The surface this binder covers lies on an HMA domain-containing protein from Flavobacteriales. It is made up of a loop bearing cysteine and methionine, the helix that follows, and a second loop nearby. The binder, an 87-residue miniprotein, meets it mainly with its second and third helices. No experiment backs any structure or binding outcome here; all are computed predictions.

Target sequence: MKNLKNIGLALLMTLSLASCKQENKEVAVEETKKEAVSEADLAKMQTASFTIDGMTCAMGCAKTIENKLAGQEGVGQAVVDFDTKIATVKFDAEKQSLESLTKTIEGVAGGDSYKVTESKKM

Starting binder: SYFIRRRVRKITKELKRIRKEVKEKGSLSKKEKREYRRKLRPIERTLYALFYEFEKNYQQNEEDDKLGDSMAKAFIRLHKLMALLKN

Predicted starting complex, target first:
């Protein structure tokens, strides 16, 4: 079951082939950032916190985790605080879970740098 | 971008070289630690400058995500190495 979803993601990767200019998804993915989620949509999302071990720098490390989380489907907001080592994520529970968000965090920087030591819904 | 990725690759190689050198020495004097820290400061400044520029143009695509991962890894290498060299 889960392998089928991964195969679908692999197909999306092939869409970036240079030879696909014509069927080019017209998705001139011009948006450098996701469209802002409305405040009403954010208010309906679940909020969870994740304590992250292994984060050694504010700008390059914390921001990279933040960017990765913010790019996930169903994530409306992601903030990583370097001083507390806590990521706070607002997300659509139909599209993300504590487990899936943990996997995202732990996969950053090659997958051998960060560990989520605690996660909880707020 | 291509030039940011190339520079991050060069920084990564230099950090790996310095780490290997430090590990092979085992015990370092305070003077030796200071000399290595002096080498690392310009590397740190460059990496921050590259990351700042990368963030200005970040687009959520595979290439940028891979570069972001490479930069995060370089920061991790740098700061672990700096921690080994503190008095």
């Amino acid at each position: 079951m889960k392998n089928l979803k991964n195969i679908g993601l692999a197909l999306l990767m092939t869409l970036s082939l240079a030879s696909c200019k014509q069927e080019n998804k017209e998705v001139a993915v011009e948006e450098t950032k996701k469209e802002a989620v409305s405040e009403a949509d954010l208010a309906k999302m679940q909020t969870a916190s994740f304590t992250i071990d292994g984060m050694t720098c504010a700008m390059g490390c914390a921001k990279t985790i933040e960017n990765k989380l913010a790019g996930q489907e169903g994530v409306g907001q992601a903030v990583v605080d370097f001083d507390t080592k806590i990521a706070t994520v607002k997300f659509d529970a139909e599209k993300q879970s504590l487990e899936s968000l943990t996997k995202t965090i732990e996969g950053v920087a090659g997958g051998d740098s960060y560990k989520v030591t605690e996660s909880k819904k707020m | 971008s291509y030039f940011i990725r190339r520079r991050v690759r060069k920084i990564t190689k230099e950090l790996k070289r310095i780490r290997k050198e430090v590990k092979e020495k085992g015990s370092l004097s305070k003077k030796e630690k200071r000399e290595y820290r002096r080498k690392l400061r310009p590397i740190e400044r460059t990496l921050y400058a590259l990351f700042y520029e990368f963030e200005k143009n970040y687009q959520q695509n595979e290439e940028d995500d891979k570069l972001g991962d490479s930069m995060a890894k370089a920061f991790i290498r740098l700061h672990k190495l700096m921690a080994l060299l503190k008095n």

Each mutant is built on the best design so far, called the current lead, and compared with it.

The first mutant changes F to K at position 51, K to Y at position 73 and I to V at position 76. The binder's F51 rests against target M59, G60 and K63, its K73 against target A109, and its I76 against target Y114. Is predicted binding tightened or loosened? Greatly loosened, by the look of it. No reliable binding arrangement emerges, and with three substitutions at once, the cause cannot be assigned.

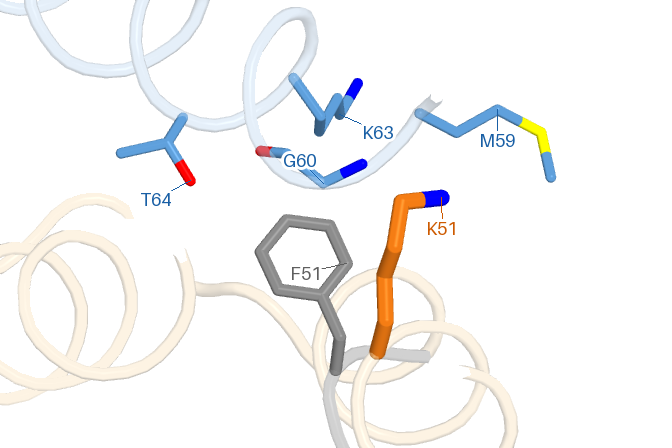
F to K at binder position 51 beside target M59, G60, K63 and T64, with the old side chain gray, the new one orange and target residues blue. Dashes in these pictures mark polar contacts in a single prediction; the text counts only contacts that most of the models share.

Take I to V at position 76 alone, where isoleucine touches target Y114. Will the binder be expected to engage more strongly? Yes, much more strongly, and this mutant becomes the current lead. The binder shifts, and V76 contacts both S113 and Y114 of the target. Valine keeps the branched, nonpolar shape with one carbon fewer, which probably lets helix 3 settle more comfortably against this loop.

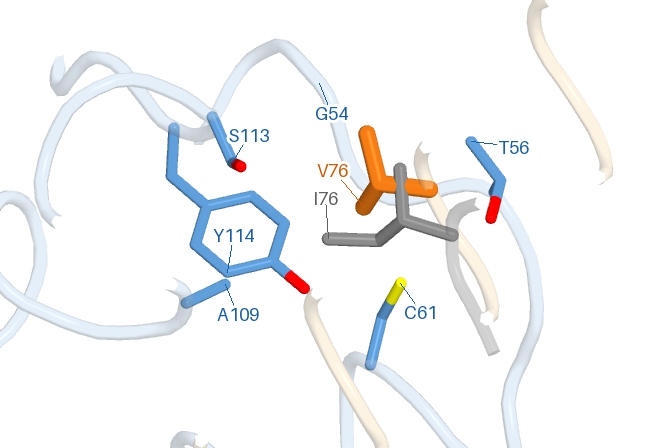
I to V at position 76, with target residues including A109, S113 and Y114.

In the current lead, binder K73 lies against target A109 and forms a salt bridge with target D112. Is K to Y at position 73 a predicted improvement or a regression? A regression. Tyrosine keeps the A109 contact but has no charge to pair with D112, and binder D69 loses a hydrogen bond to the backbone of target G110. These polar losses plausibly account for the drop.

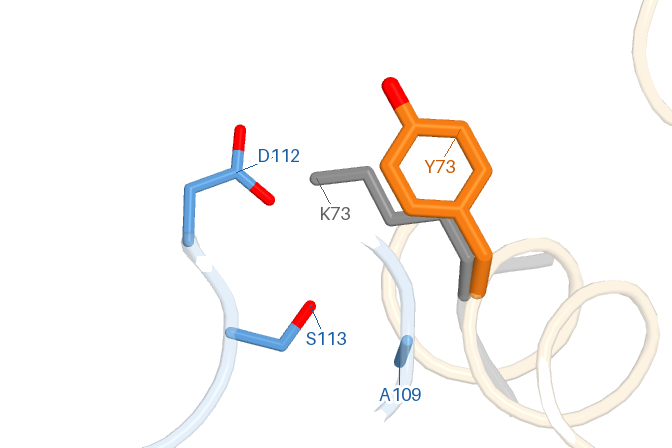
K to Y at position 73, with target A109, D112 and S113.

Binder F51 still covers target M59, G60 and K63. With F to Q at position 51, does modelled binding tighten or loosen? It appears to loosen sharply, and the binder can no longer be placed with confidence. A flat ring suits a methionine and the exposed backbone of a glycine, and a polar amide probably cannot replace that cover in these surroundings.

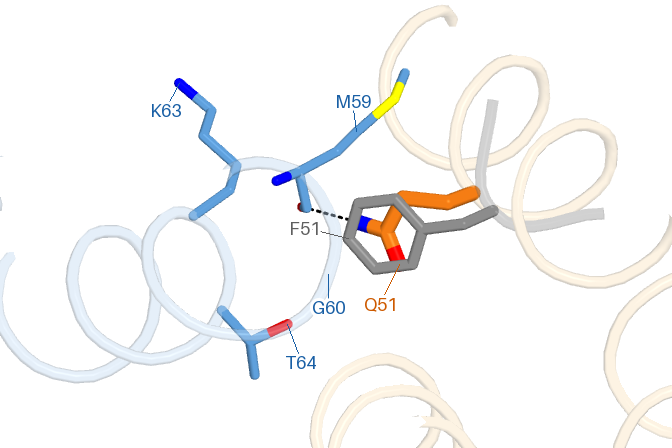
F to Q at position 51, with target M59, G60, K63 and T64.

Will F to K at position 51, replacing the same ring and nothing else, give stronger predicted engagement? No, far weaker, again without a dependable pose. Lysine gives up the aromatic surface and brings a positive charge near target K63, either of which may be costly in this lead.

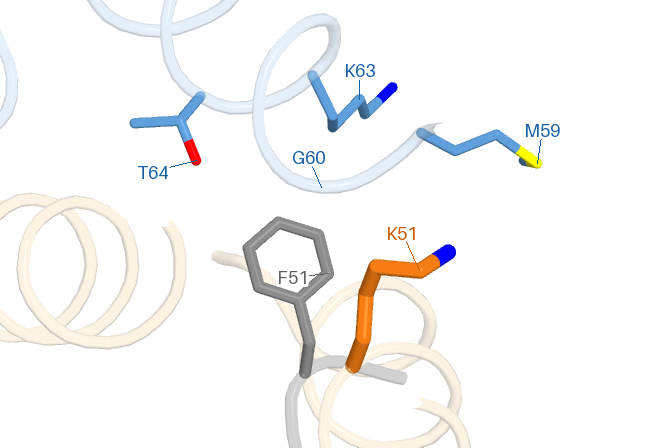
F to K at position 51, with target M59, G60, K63 and T64.

Binder E62, in helix 3, has no lasting contact with the target. Is E to N at position 62 a step forward or back in computed binding? Neither; it performs on par, and the lead stays. Asparagine also finds no steady partner, so the lost charge seems to matter little.

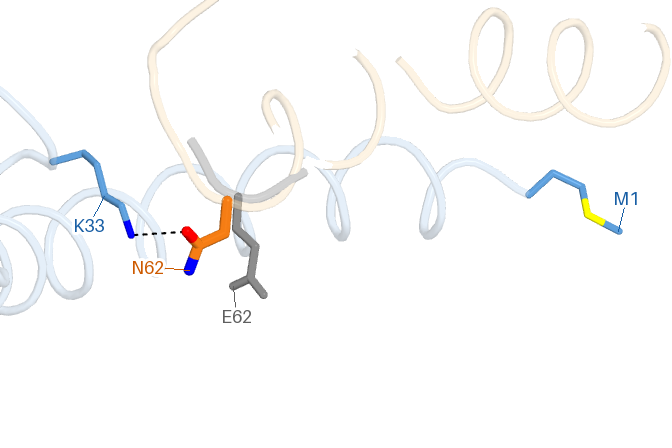
E to N at position 62, with target M1 and K33.

The next mutant combines Y to P at position 2, F to K at position 51 and K to Y at position 73. Binder Y2 makes no steady target contact, F51 covers target M59, G60 and K63, and K73 meets target A109 and D112. Is the predicted hold tighter or looser? Much looser, with no trustworthy pose. The substitutions at 51 and 73 each hurt separately, so the proline, though generally awkward in helices, need not be responsible.

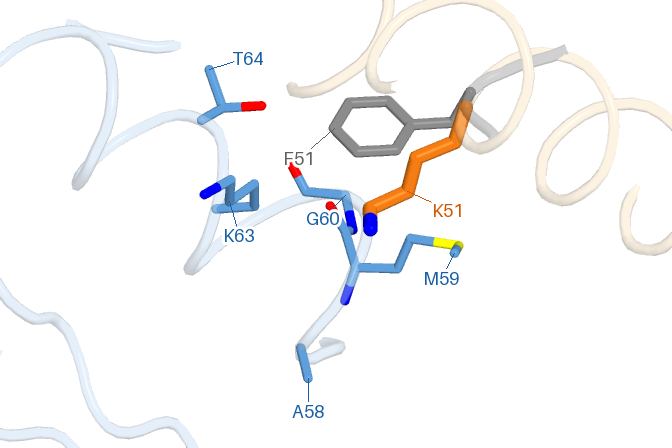
F to K at position 51, overlaid on the lead's pose, with target A58, M59, G60, K63 and T64.

Binder K80 only grazes target D112. Will K to E at position 80 strengthen the modelled interaction? No, it weakens it. Glutamate makes no steady contact with the target. Trading a positive charge for a negative one near an aspartate probably turns attraction into repulsion, which can act without close packing.

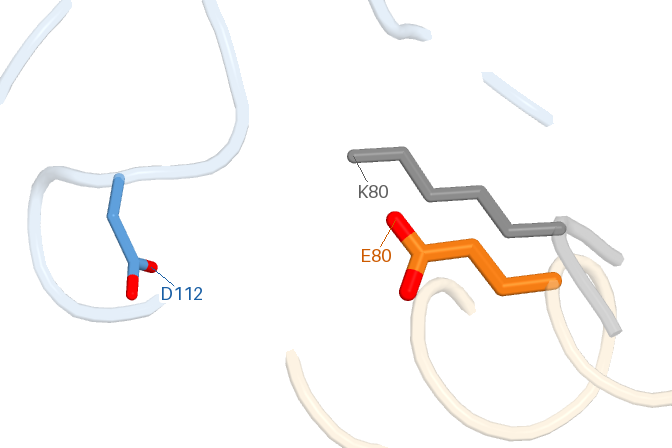
K to E at position 80, with target D112.

Now take F to K at position 51, E to D at position 55 and K to Y at position 73. Binder F51 covers target M59, G60 and K63, while K73 meets target A109 and D112. Binder E55 leans on target K63 and hydrogen-bonds to target N67. Is this a predicted improvement or a regression? An improvement, and all three substitutions join V76 in the current lead.

Binder K51 now packs against target M59 and hydrogen-bonds to its backbone, D55 only brushes target M59 and K63, and Y73 rests on target A109. Binder D69 loses its packing against target A109 and its bond to the target's G110 backbone. This sequence differs from the very first mutant only at position 55, so aspartate there makes the difference in this combination. The contacts do not show why. Perhaps the shorter acid, one helical turn from K51, helps position the lysine and offset its charge.

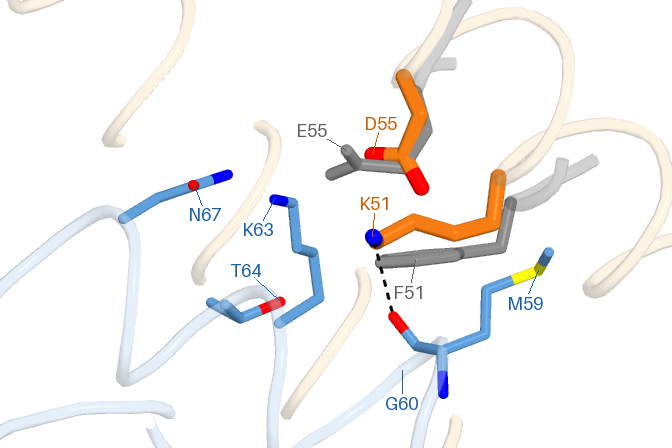
F to K at position 51 and E to D at position 55, with target M59, G60, K63, T64 and N67.

Consider D to W at position 69, V to Y at position 76 and H to S at position 79. Binder D69 touches target V108 and hydrogen-bonds to the backbone of target A109, and V76 sits against target S113 and Y114. Binder H79 packs on target T56 and C57, with a hydrogen bond to T56. Does predicted binding tighten or loosen? It loosens severely, and no convincing complex forms. Two large rings may crowd the target loop while serine falls short of T56, but these effects cannot be separated.

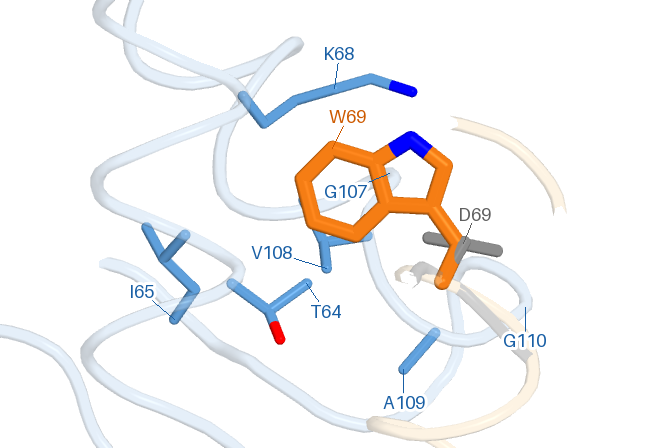
D to W at position 69, overlaid on the lead's pose, with target residues including K68, V108, A109 and G110.

Another mutant has Q to E at position 59, A to Q at position 72 and Y to K at position 73. Binder Q59 has no steady target partner, A72 sits against target T64, and Y73 against target A109. Should we expect stronger engagement? No, far weaker, with the pose left uncertain. Lysine served at 73 in an earlier lead, so suspicion falls more on glutamine outgrowing the alanine's space, though nothing isolates it.

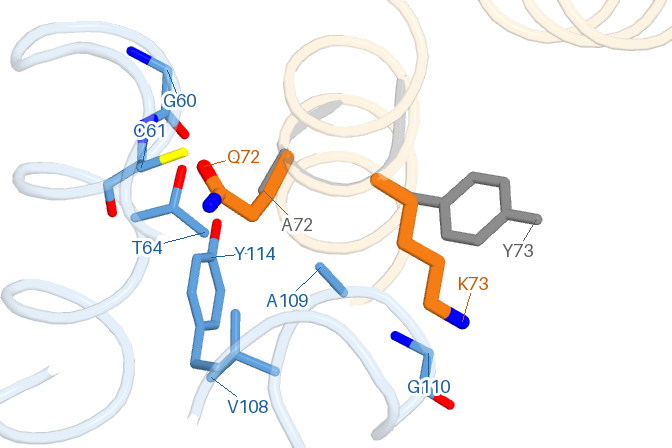
A to Q at position 72 and Y to K at position 73, overlaid on the lead's pose, with target residues including T64 and A109.

Binder D69 touches target V108 and bonds to the backbone of target A109. Is D to N at position 69 a gain or a loss in modelled binding? A large loss, leaving no reliable pose. The two side chains are nearly the same size, which suggests that the negative charge, or having two oxygens to accept hydrogen bonds, is what suits this loop.

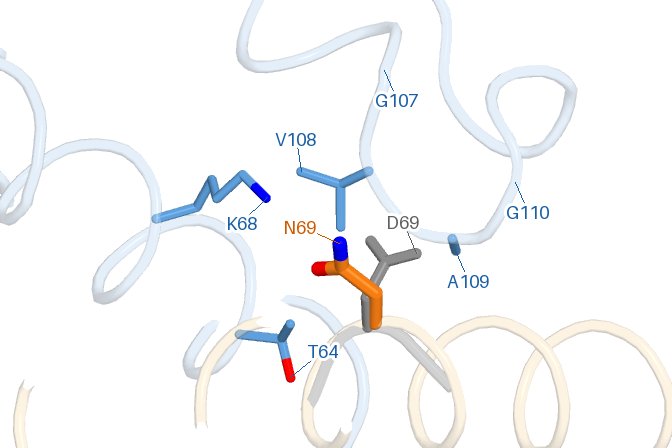
D to N at position 69, overlaid on the lead's pose, with target residues including K68, V108, A109 and G110.

Next come D to E at position 55, Y to K at position 58 and Q to N at position 59. Binder D55 skims target M59 and K63, Y58 lies against target N67, and Q59 has no steady contact. Is computed binding tightened or loosened? Greatly loosened, it seems, and the binder's placement is unresolved. This fits the earlier trouble with E55 alongside K51, although losing the tyrosine ring could also contribute.

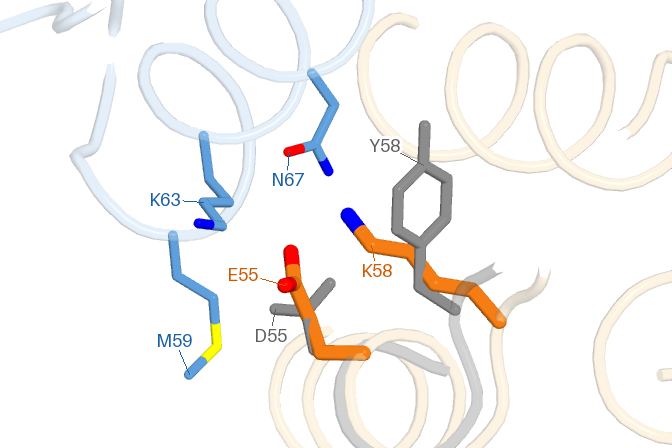
D to E at position 55 and Y to K at position 58, overlaid on the lead's pose, with target M59, K63 and N67.

Binder Q60 touches target G71, E62 has no steady partner, and A72 sits against target T64. Will Q to Y at position 60, E to V at position 62 and A to Q at position 72 strengthen predicted engagement? No, they weaken it. The binder adopts a different pose, with Y60 lacking steady contact and V62 against target N67. Binder Q72 packs on target M59, K63 and F82 and hydrogen-bonds to target E66 and the backbone of target V80. Glutamine may not fit beside T64, and its new contacts may not repay abandoning the old arrangement, but the other substitutions could share the blame.

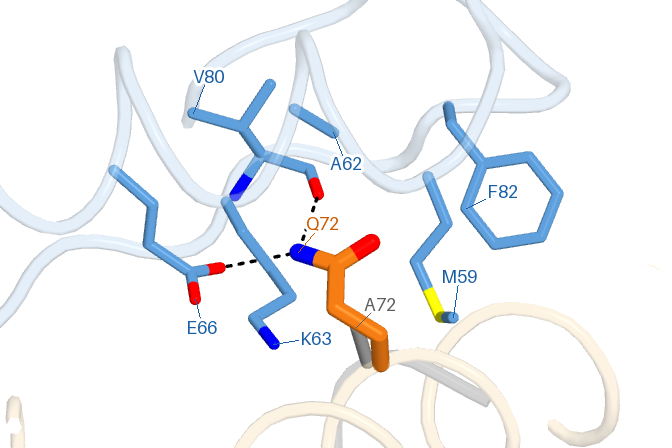
A to Q at position 72, with the old binder overlaid on the new pose and target M59, A62, K63, E66, V80 and F82.

Take Y to I at position 48, D to Y at position 55 and G to N at position 68. Binder Y48 covers target C57 and M59, D55 skims target M59 and K63, and G68 just reaches target T64. Is this a predicted improvement or a regression? A large regression, with no credible pose. Lost aromatic cover, the missing aspartate and added bulk near T64 are all possible causes.

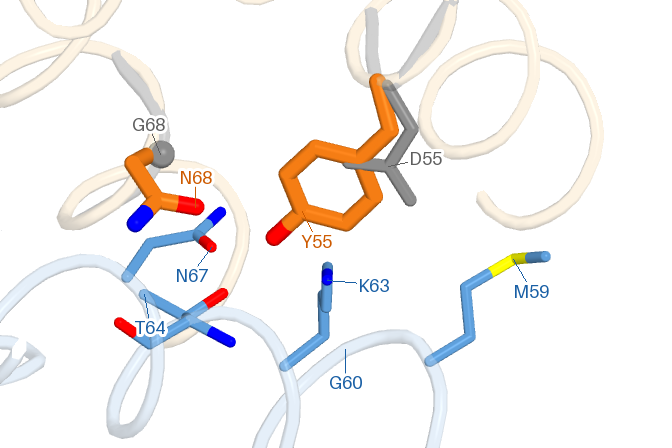
D to Y at position 55 and G to N at position 68, overlaid on the lead's pose, with target M59, G60, K63, T64 and N67.

Binder K51 packs on target M59 and bonds to its backbone, E62 has no steady contact, and V76 touches target S113 and Y114. With K to V at position 51, E to I at position 62 and V to A at position 76, is the modelled hold tighter or looser? Far looser, and no pose is well supported. A valine side chain cannot make the lysine's hydrogen bond, and alanine may underfill the space at 76, though neither is tested alone.

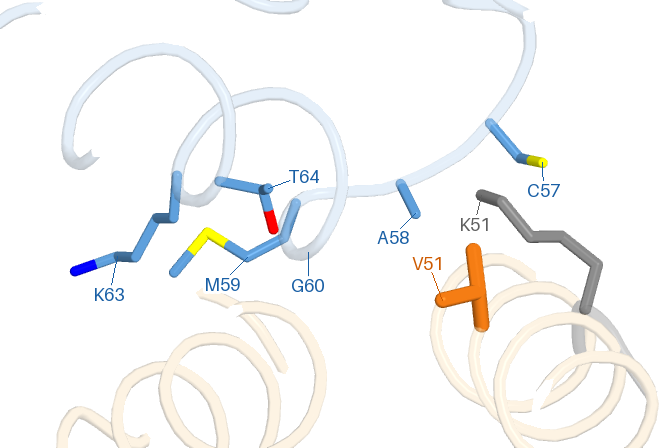
K to V at position 51, with target residues including M59, G60 and K63.

Consider K to A at position 51, Q to A at position 60 and F to V at position 75. These binder residues touch target M59, target G71, and target C57 and G60, respectively. Will the binder be predicted to engage more strongly? No, much less strongly, with no dependable placement. All three side chains shrink, probably stripping away too much contact, but their individual shares are unknown.

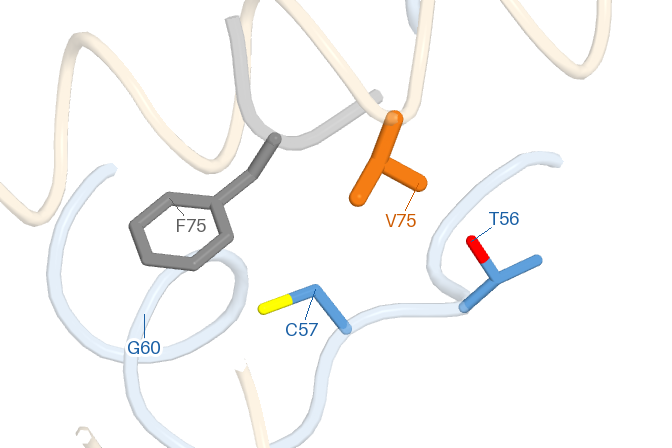
F to V at position 75, with target T56, C57 and G60.

The best design overall carries F to K at position 51, E to D at position 55, K to Y at position 73 and I to V at position 76. Its predicted binding is far better than that of the starting binder, and its interface is modelled with confidence.

Final binder: SYFIRRRVRKITKELKRIRKEVKEKGSLSKKEKREYRRKLRPIERTLYALKYEFDKNYQQNEEDDKLGDSMAYAFVRLHKLMALLKN

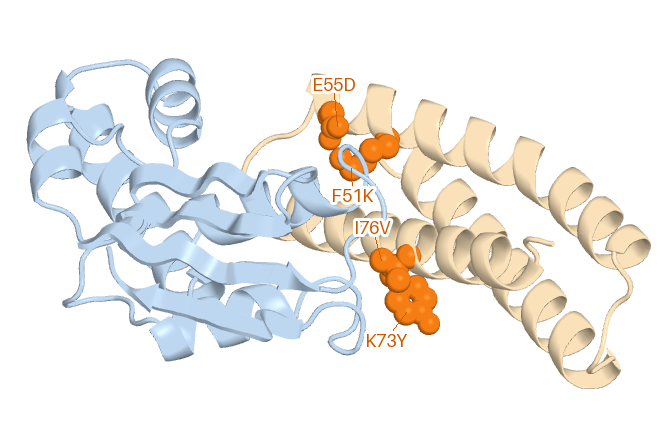
The final complex, with the target pale blue, the binder pale orange and side chains that differ from the start as orange spheres.

Against the target's T56 to G60 stretch, the predictions favor a binder that keeps the rings of Y48, F75 and H79. Binder Y58 and Q60 extend the contact to target N67 and G71, and a small A72 fits against target T64. These residues change only in combinations, so their individual importance is less certain.

The evidence is firmer along the target's V108 to Y114 loop, where the predictions favor valine over isoleucine at binder position 76, aspartate over asparagine at 69, and lysine over glutamate at 80. Beside target M59, they favor either phenylalanine at binder position 51 or lysine accompanied by D55 and Y73, and that trio does best. They argue against installing K51, Q51 or Y73 alone, neutralizing D69, or putting an acid at 80 near target D112, and more tentatively against adding bulk at 69, 72 or 76.